A tryptophan on one strand of the target, a bacterial SnoaL-like protein, is the landmark of this binding site, and the starting nanobody gathers both loop and framework residues around it. All structures and binding changes described here come from computer prediction, not from laboratory measurement.

Target sequence: MAVDLSKLSNPKVKAAITALQNGDLKGWFALFSENVAFYDDGNQVQFNNFFKKAFGHERFISIDAVEDNGLSVYGDFHSDQWGDFKTVFKFQIDKSGKISRLDIGQAYESGV

Starting nanobody: EVQLVESGGGLVQPGGSLTLSCAASGFTGTFSLMAWYRQAPGKKRELVAGIIIFGDTNYMDSVKGRFTISRDNAKNSVYLQMNSLRAEDTAVYYCAASEGFFDPGAAYWGQGTLVTVSS

Folding the sequences together gives this model.
């Protein structure tokens, strides 16, 4: 089922979420810096291992809001293993134009 | 060593109720996610219900309104209240928990408890 991505205003964020939704792991990794910092509910996690296992099994089922000049994405997020919960992805983009940090986590009420 | 131990399974008639419990030992934090799965003979294991640390829940469609998942964060325990049981609910029920939010590599599993719904 195609998810409406029209609220995604930042081109890098939109490219990243598009790769995630399409299962395009190579396209996903190409958008991130080599030493990207990745946090899962505030805990630092190994980025490559997480997404190699998650792709094809975890995806947004809706995009509900976008904040922080297009860098924070809120929506319902699906895991084959854990089901659906309100989730936020927060991106940081460095001066070279690569994504240098991603934080994912539970969206508490109206946000992080 | 983290261990999850399920209890509360048994034989029950259609329309009956059971409460499943799962207690964790060997873990001093609070699990980000806890869930119940079930597996009937010859079928794939399926997610029944999930609950996050803030208490938000999800359920498979066939159990909505009949099953209630809850958790006690201080005890690292998760519960499944099963009401209006049907024959198709017969399965081994497994407790699962994860330290990370949506982390596919950070899950712990219990050994399972059998629920049989039969006349």
């Amino acid at each position: 089922m195609a998810v409406d991505l029209s609220k995604l205003s930042n081109p890098k964020v939109k490219a990243a979420i598009t790769a995630l939704q399409n299962g395009d792991l190579k396209g996903w990794f190409a958008l991130f810096s080599e030493n990207v910092a990745f946090y899962d509910d505030g805990n630092q996690v190994q980025f490559n291992n997480f997404f190699k296992k998650a792709f094809g099994h975890e995806r947004f089922i809706s995009i509900d809001a976008v904040e922080d000049n297009g860098l924070s994405v809120y929506g319902d997020f699906h895991s084959d293993q854990w089901g659906d919960f309100k989730t936020v992805f927060k991106f940081q983009i460095d001066k070279s134009g690569k994504i240098s940090r991603l934080d994912i986590g539970q969206a508490y009420e109206s946000g992080v | 060593e983290v261990q999850l131990v399920e209890s509360g399974g048994g034989l029950v008639q259609p329309g009956g109720s059971l409460t499943l419990s799962c207690a964790a030992s060997g873990f001093t934090g609070t699990f980000s996610l806890m869930a119940w799965y079930r597996q009937a003979p010859g079928k794939k294991r399926e997610l029944v219900a999930g609950i996050i640390i803030f208490g938000d829940t999800n359920y498979m469609d066939s159990v909505k309104g009949r099953f209630t998942i809850s958790r006690d964060n201080a005890k690292n325990s998760v519960y499944l209240q099963m009401n209006s049981l049907r024959a198709e609910d017969t399965a081994v029920y497994y407790c699962a928990a994860s330290e990370g939010f949506f982390d596919p590599g950070a899950a712990y599993w219990g050994q399972g408890t059998l629920v049989t719904v039969s006349s």

Residues are numbered sequentially along each chain, not by an antibody scheme. The tryptophan is target W82, met by binder L33, A35, L47, A96, S98 and A107. Nearby target F85 touches all three CDR loops, and CDR3 also reaches a target helix at F50, K53 and A54. Each step mutates the binder and is compared with the reference, the best design so far, which at first is the starting nanobody.

Problem: Binder G50, in CDR2, only grazes target F85. Does G50E damage the predicted interface?

Solution: Yes, binding likely suffers greatly, and G50 stays. The variant has no reliable pose, so its contacts are unknown. A charged side chain may be hard to fit where glycine lies beside an aromatic ring.

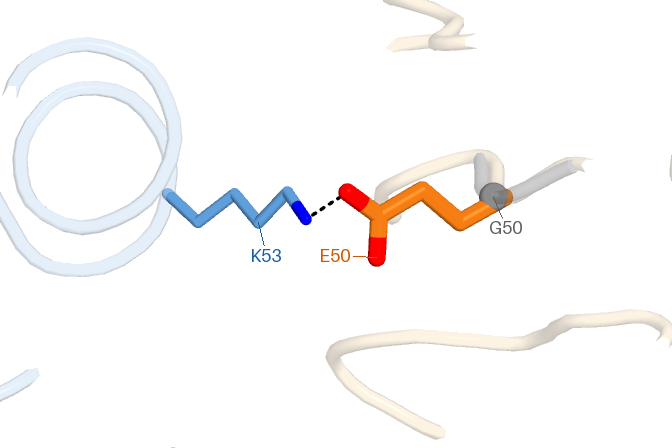
G50E near target K53, with the old binder laid onto the new pose; close-ups show the old side chain in gray, the new one in orange and target residues in blue. Here and below, any dashes link polar atoms that lie close in one sampled model; a bond that most other predictions lack is treated as absent in the text.

Problem: In CDR1, binder S32 hydrogen-bonds to target D41 and Q106. In CDR2, binder N58 bonds to the target backbone at W82 and D84 and rests on F85. Does predicted binding get worse or better with S32N/N58H?

Solution: Worse, most likely, so neither mutation is kept. The binder cannot be placed with confidence. Larger side chains may spoil the hydrogen-bond geometry, but either mutation could be responsible.

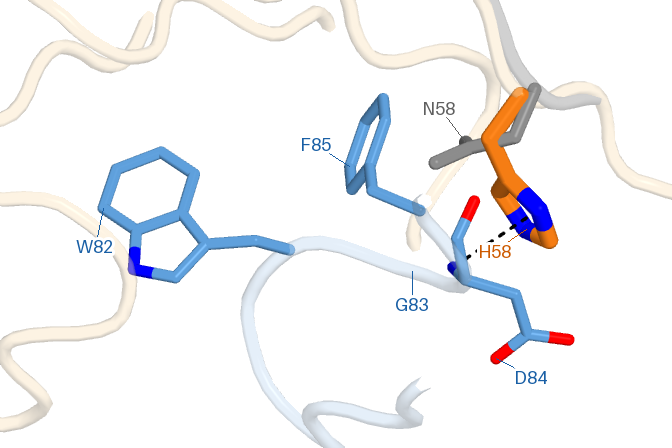
N58H with target W82, G83, D84 and F85.

Problem: Binder G50 skims target F85, while binder D103, in CDR3, touches target F50 and lies near the like charge of target D40. Is G50A/D103I expected to keep, gain or lose binding?

Solution: It is likely to lose binding, and the reference stands. No dependable pose emerges. Removing a charge repulsion should help in principle, so crowding by the new alanine is a plausible cause, though this step cannot separate the two.

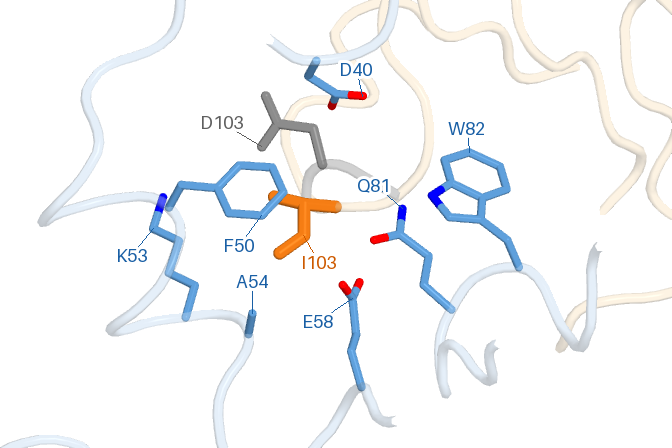
D103I with target D40, F50, K53, A54, E58, Q81 and W82.

Problem: In CDR2, binder I52 lies against target F85 and Q106, and binder D56 also meets that phenylalanine. Is I52W/D56W a predicted improvement over the reference?

Solution: No, it is predicted to be a large setback and is dropped. With no trustworthy pose to inspect, one can only infer that two indole rings may be too much bulk here.

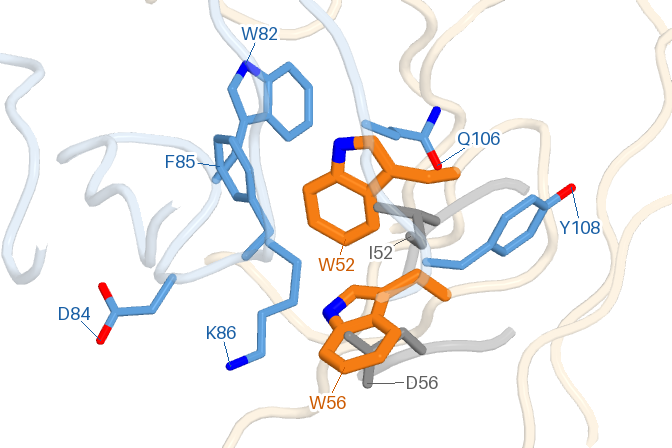
I52W/D56W with target W82, D84, F85, K86, Q106 and Y108.

Problem: Binder F102, in CDR3, nestles among target F77, S79, W82 and F85. Would F102M harm the modelled interface?

Solution: No, it likely benefits binding, and the variant becomes the reference. M102 still touches target F77, S79 and F85 but leaves W82. Binder D103 gains a backbone hydrogen bond to target W82, and binder N58 now meets target G83. Methionine is hydrophobic yet flexible, and may fit this aromatic cluster while letting the loop settle.

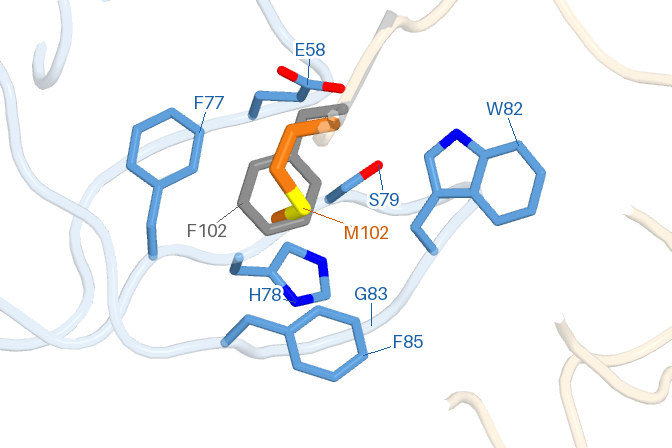
F102M with target E58, F77, H78, S79, W82, G83 and F85.

Problem: Binder G50 has only a glancing contact with target F85. Is binding predicted to be worse or better with G50F?

Solution: Much worse, most likely, so glycine remains. No convincing pose is found. Although the nearby target surface is aromatic, there is probably no room for another ring.

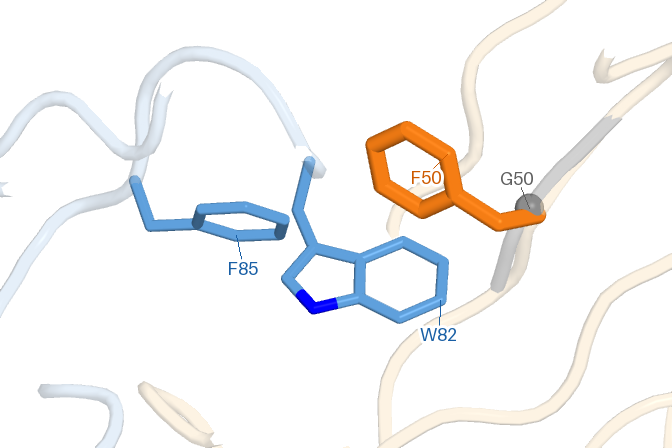
G50F with target W82 and F85, the old binder laid onto the new pose.

Problem: G50Y puts tyrosine in place of the same binder glycine at the edge of target F85. Should this variant be expected to keep, gain or lose binding?

Solution: It is likely to lose a great deal and is set aside. Its placement is again uncertain. Acidic and aromatic replacements all fare badly, which suggests a need for glycine's small size or backbone freedom.

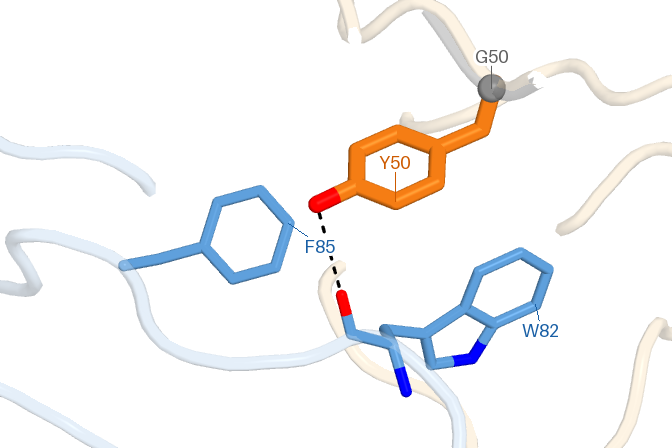
G50Y with target W82 and F85, the old binder overlaid on the new pose.

Problem: In CDR2, binder I53 brushes target Q106, and binder F54 leans on target Q106 and Y108. Does I53R/F54G improve on the reference?

Solution: Yes, it is a predicted improvement, and both mutations are carried forward. R53 forms a salt bridge with target D41, and the backbone of G54 hydrogen-bonds to target Q106, while binder N58 loses touch with target G83. This polar patch seems to prefer polar partners to hydrophobic ones, though neither mutation can be credited alone.

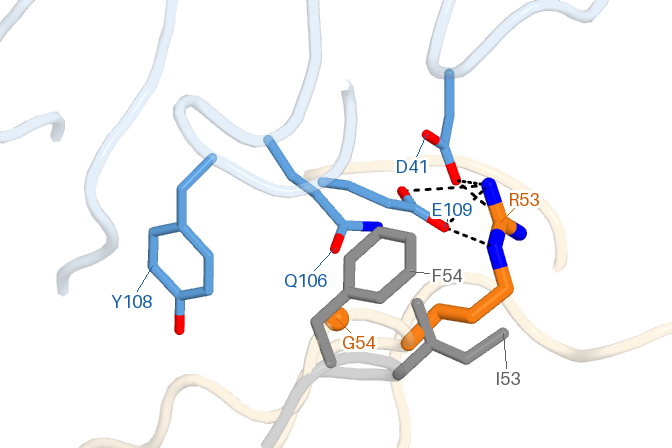
I53R/F54G with target D41, Q106, Y108 and E109.

Problem: Binder D56 rests against target F85. Does D56T damage the predicted interface?

Solution: Yes, binding likely suffers, and D56 is retained. T56 hardly reaches target F85. Threonine branches close to the backbone and may be the wrong shape to lie along the ring, although the lost charge could also matter.

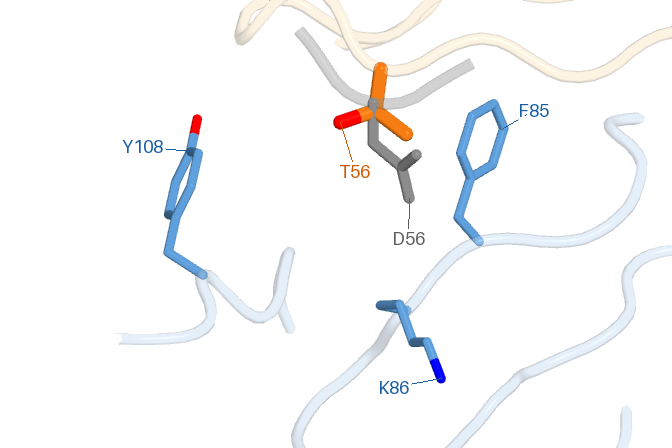
D56T with target F85, K86 and Y108.

Problem: Binder L33, in CDR1, sits against target W82 and F85, and binder R53 pairs with target D41. Does modelled binding get worse or better with L33R/R53S?

Solution: Far worse, most likely, leaving the reference unchanged. R33 touches target W82 but not F85, and S53 trades the salt bridge for a hydrogen bond to target Q106. CDR3 contacts also rearrange, with binder F101 and M102 both leaving target F85. The charge on a hydrophobic patch and the missing salt bridge could each contribute.

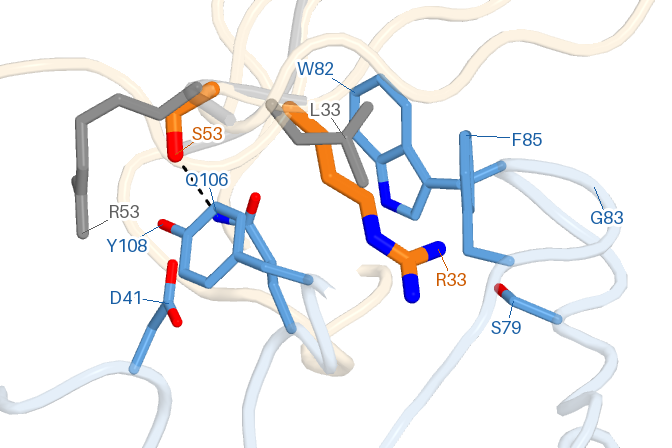
L33R/R53S with target D41, S79, W82, G83, F85, Q106 and Y108.

Problem: Binder I52 contacts target F85 and Q106. Is I52A expected to keep, gain or lose binding?

Solution: It is likely to gain binding and becomes the reference. A52 keeps both partners. Binder D56 gains a hydrogen bond to the backbone of target K86, and binder N58 shifts its packing from target F85 to G83. The smaller side chain may let CDR2 sit closer to the target strand.

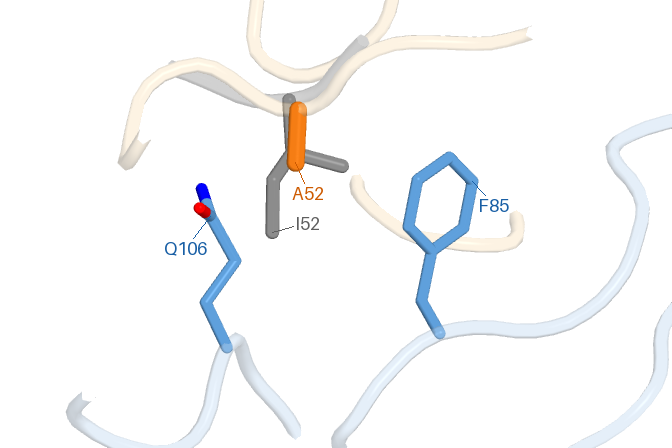
I52A with target F85 and Q106.

Problem: Binder A35, in CDR1, helps cradle target W82. Is A35W an improvement over the reference?

Solution: No, it is a predicted setback, so A35 stays. W35 touches target W82 and hydrogen-bonds to its backbone, but binder L33 loses its contact with that tryptophan and binder N58 its bond to it. The large ring appears to displace useful neighbours, and new contacts elsewhere do not compensate.

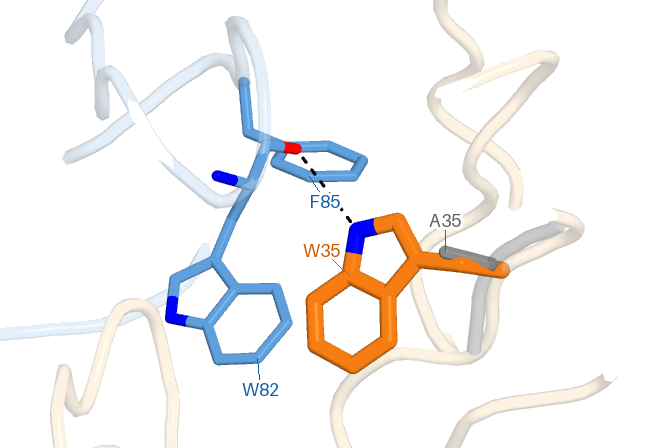
A35W with target W82 and F85.

Problem: Binder L33 covers target W82 and F85. Binder D56 touches target F85 and K86 and bonds to the latter's backbone. Would L33R/D56S harm the modelled interface?

Solution: Yes, binding likely suffers severely, and the pair is discarded. R33 still meets both rings, but S56 loses target K86 and scarcely reaches F85. Binder M102 also parts from target H78 and S79. A partly buried charge and a looser CDR2 are both possible causes.

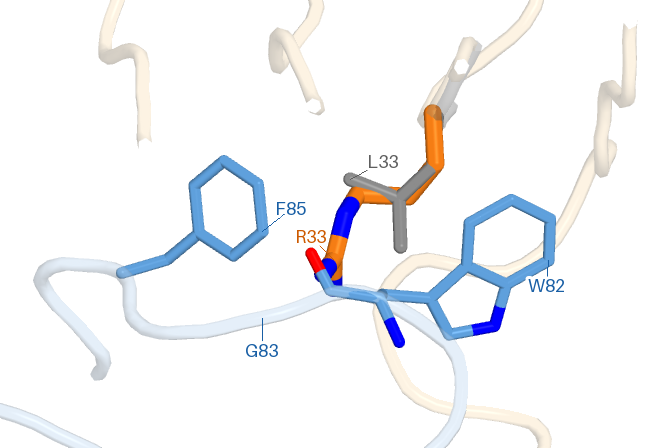
L33R with target W82, G83 and F85.

Problem: In the reference, binder S32 hydrogen-bonds to target D41, and binder L33 lies on target W82 and F85. Is predicted binding worse or better with S32Y/L33P?

Solution: Much worse, most likely, and neither mutation is adopted. Y32 touches target D41 without the hydrogen bond, while P33 remains against both rings. The lost bond may matter, or proline may distort CDR1; the two effects are not separated.

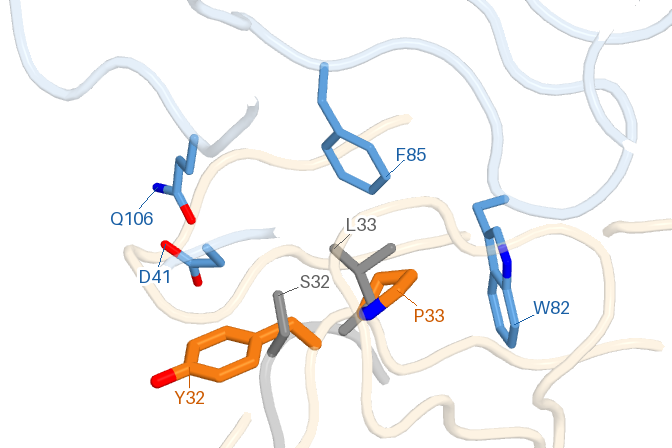
S32Y/L33P with target D41, W82, F85 and Q106.

Problem: Binder D56 hydrogen-bonds to the target backbone at K86, and binder N58 does so at W82 and D84. Is D56S/N58T expected to keep, gain or lose binding?

Solution: It is likely to lose binding, so the reference holds. S56 only grazes target F85, T58 rests on it, and those backbone bonds disappear. The hydroxyl side chains are probably too short to reach the strand as aspartate and asparagine do.

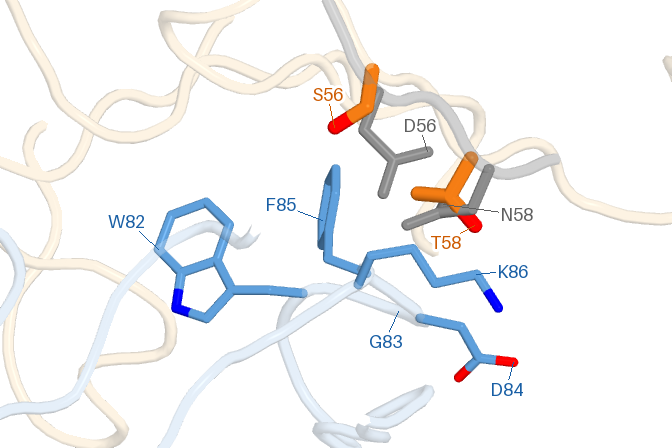
D56S/N58T with target W82, G83, D84, F85 and K86.

Problem: Binder L33 offers a hydrophobic surface to target W82 and F85. Does L33R on its own improve on the reference?

Solution: No, predicted binding falls sharply, and leucine stays. R33 touches both rings, but binder M102 loses target H78, S79 and F85. Arginine alone is thus enough for a large predicted loss, perhaps because its length and charge unsettle the hydrophobic cluster. It may account for much of the loss in the earlier pairs containing it.

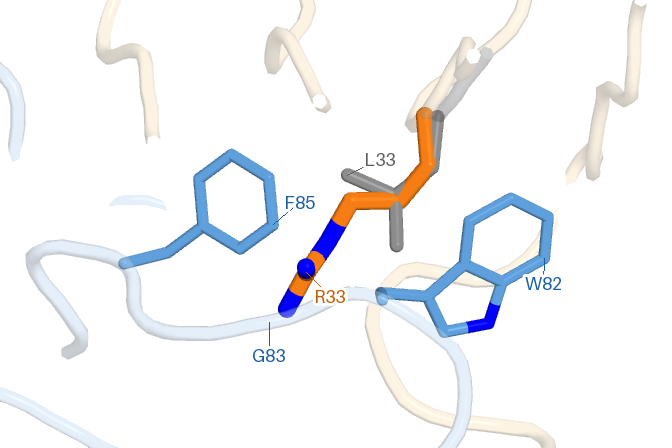
L33R beside target W82, G83 and F85.

Problem: Binder F101, in CDR3, fits among target D41, F85, T87, G105 and Q106, and its backbone hydrogen-bonds to target D40. Does F101L damage the predicted interface?

Solution: Yes, binding likely suffers, and F101 is kept. L101 preserves the backbone bond and still touches target G105 and Q106, but no longer D41, F85 or T87. Leucine seems too small for a space that the flat ring fills.

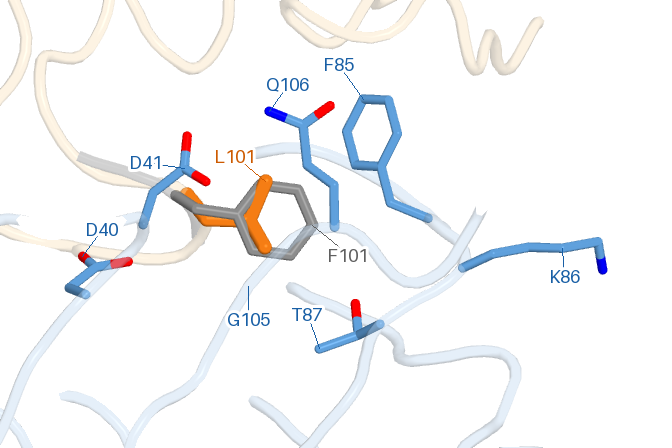
F101L with target D40, D41, F85, K86, T87, G105 and Q106.

Problem: Binder D103 touches target F50, makes a backbone hydrogen bond to target W82 and sits near the negative charge of target D40. Does predicted binding get worse or better with D103I alone?

Solution: Most likely neither, so the reference is unchanged. I103 lies against target D40 and F50. The repulsion and the bond to target W82 both go, while binder G105 gains a backbone bond to target Q81, so gains and losses may cancel. This points to G50A as the cause of the earlier G50A/D103I loss, although the reference has changed since then.

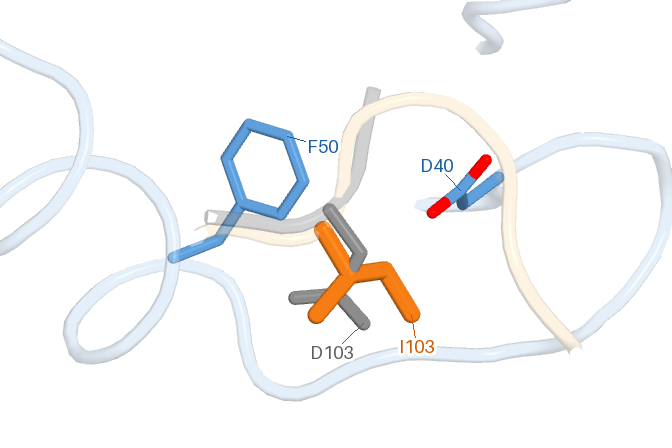
D103I with target D40 and F50.

The best design overall carries I52A/I53R/F54G/F102M. It ranks far above the starting nanobody in predicted binding, and its interface is modelled with confidence.

Final nanobody: EVQLVESGGGLVQPGGSLTLSCAASGFTGTFSLMAWYRQAPGKKRELVAGIARGGDTNYMDSVKGRFTISRDNAKNSVYLQMNSLRAEDTAVYYCAASEGFMDPGAAYWGQGTLVTVSS

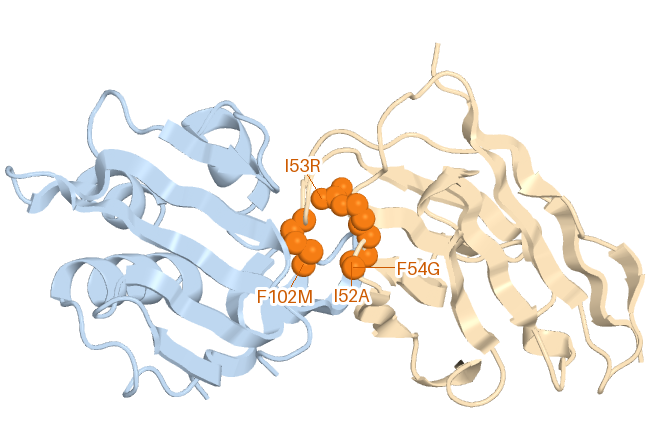
The whole final complex, with the target in pale blue, the binder in pale orange and side chains that differ from the start as orange spheres.

The predictions favor a binder that surrounds target W82 and F85 with closely fitted hydrophobic side chains: leucine at binder position 33, alanine at 35 and 52, a phenylalanine ring at 101 and a flexible methionine at 102. Around this core they favor polar partners with the right reach. Binder D56 and N58 hydrogen-bond to the target strand's backbone, binder S32 and R53 engage target D41, and the backbone of binder G54 meets target Q106, with R53 and G54 supported only as a pair. Binder position 103 accepts either aspartate or isoleucine.

The predictions disfavor replacing binder G50, putting arginine at 33, adding tryptophan at 35 or at 52 and 56 together, and combining tyrosine at 32 with proline at 33. They also argue against short hydroxyl side chains in place of binder D56, alone or along with N58, and against trimming the ring at 101 to leucine.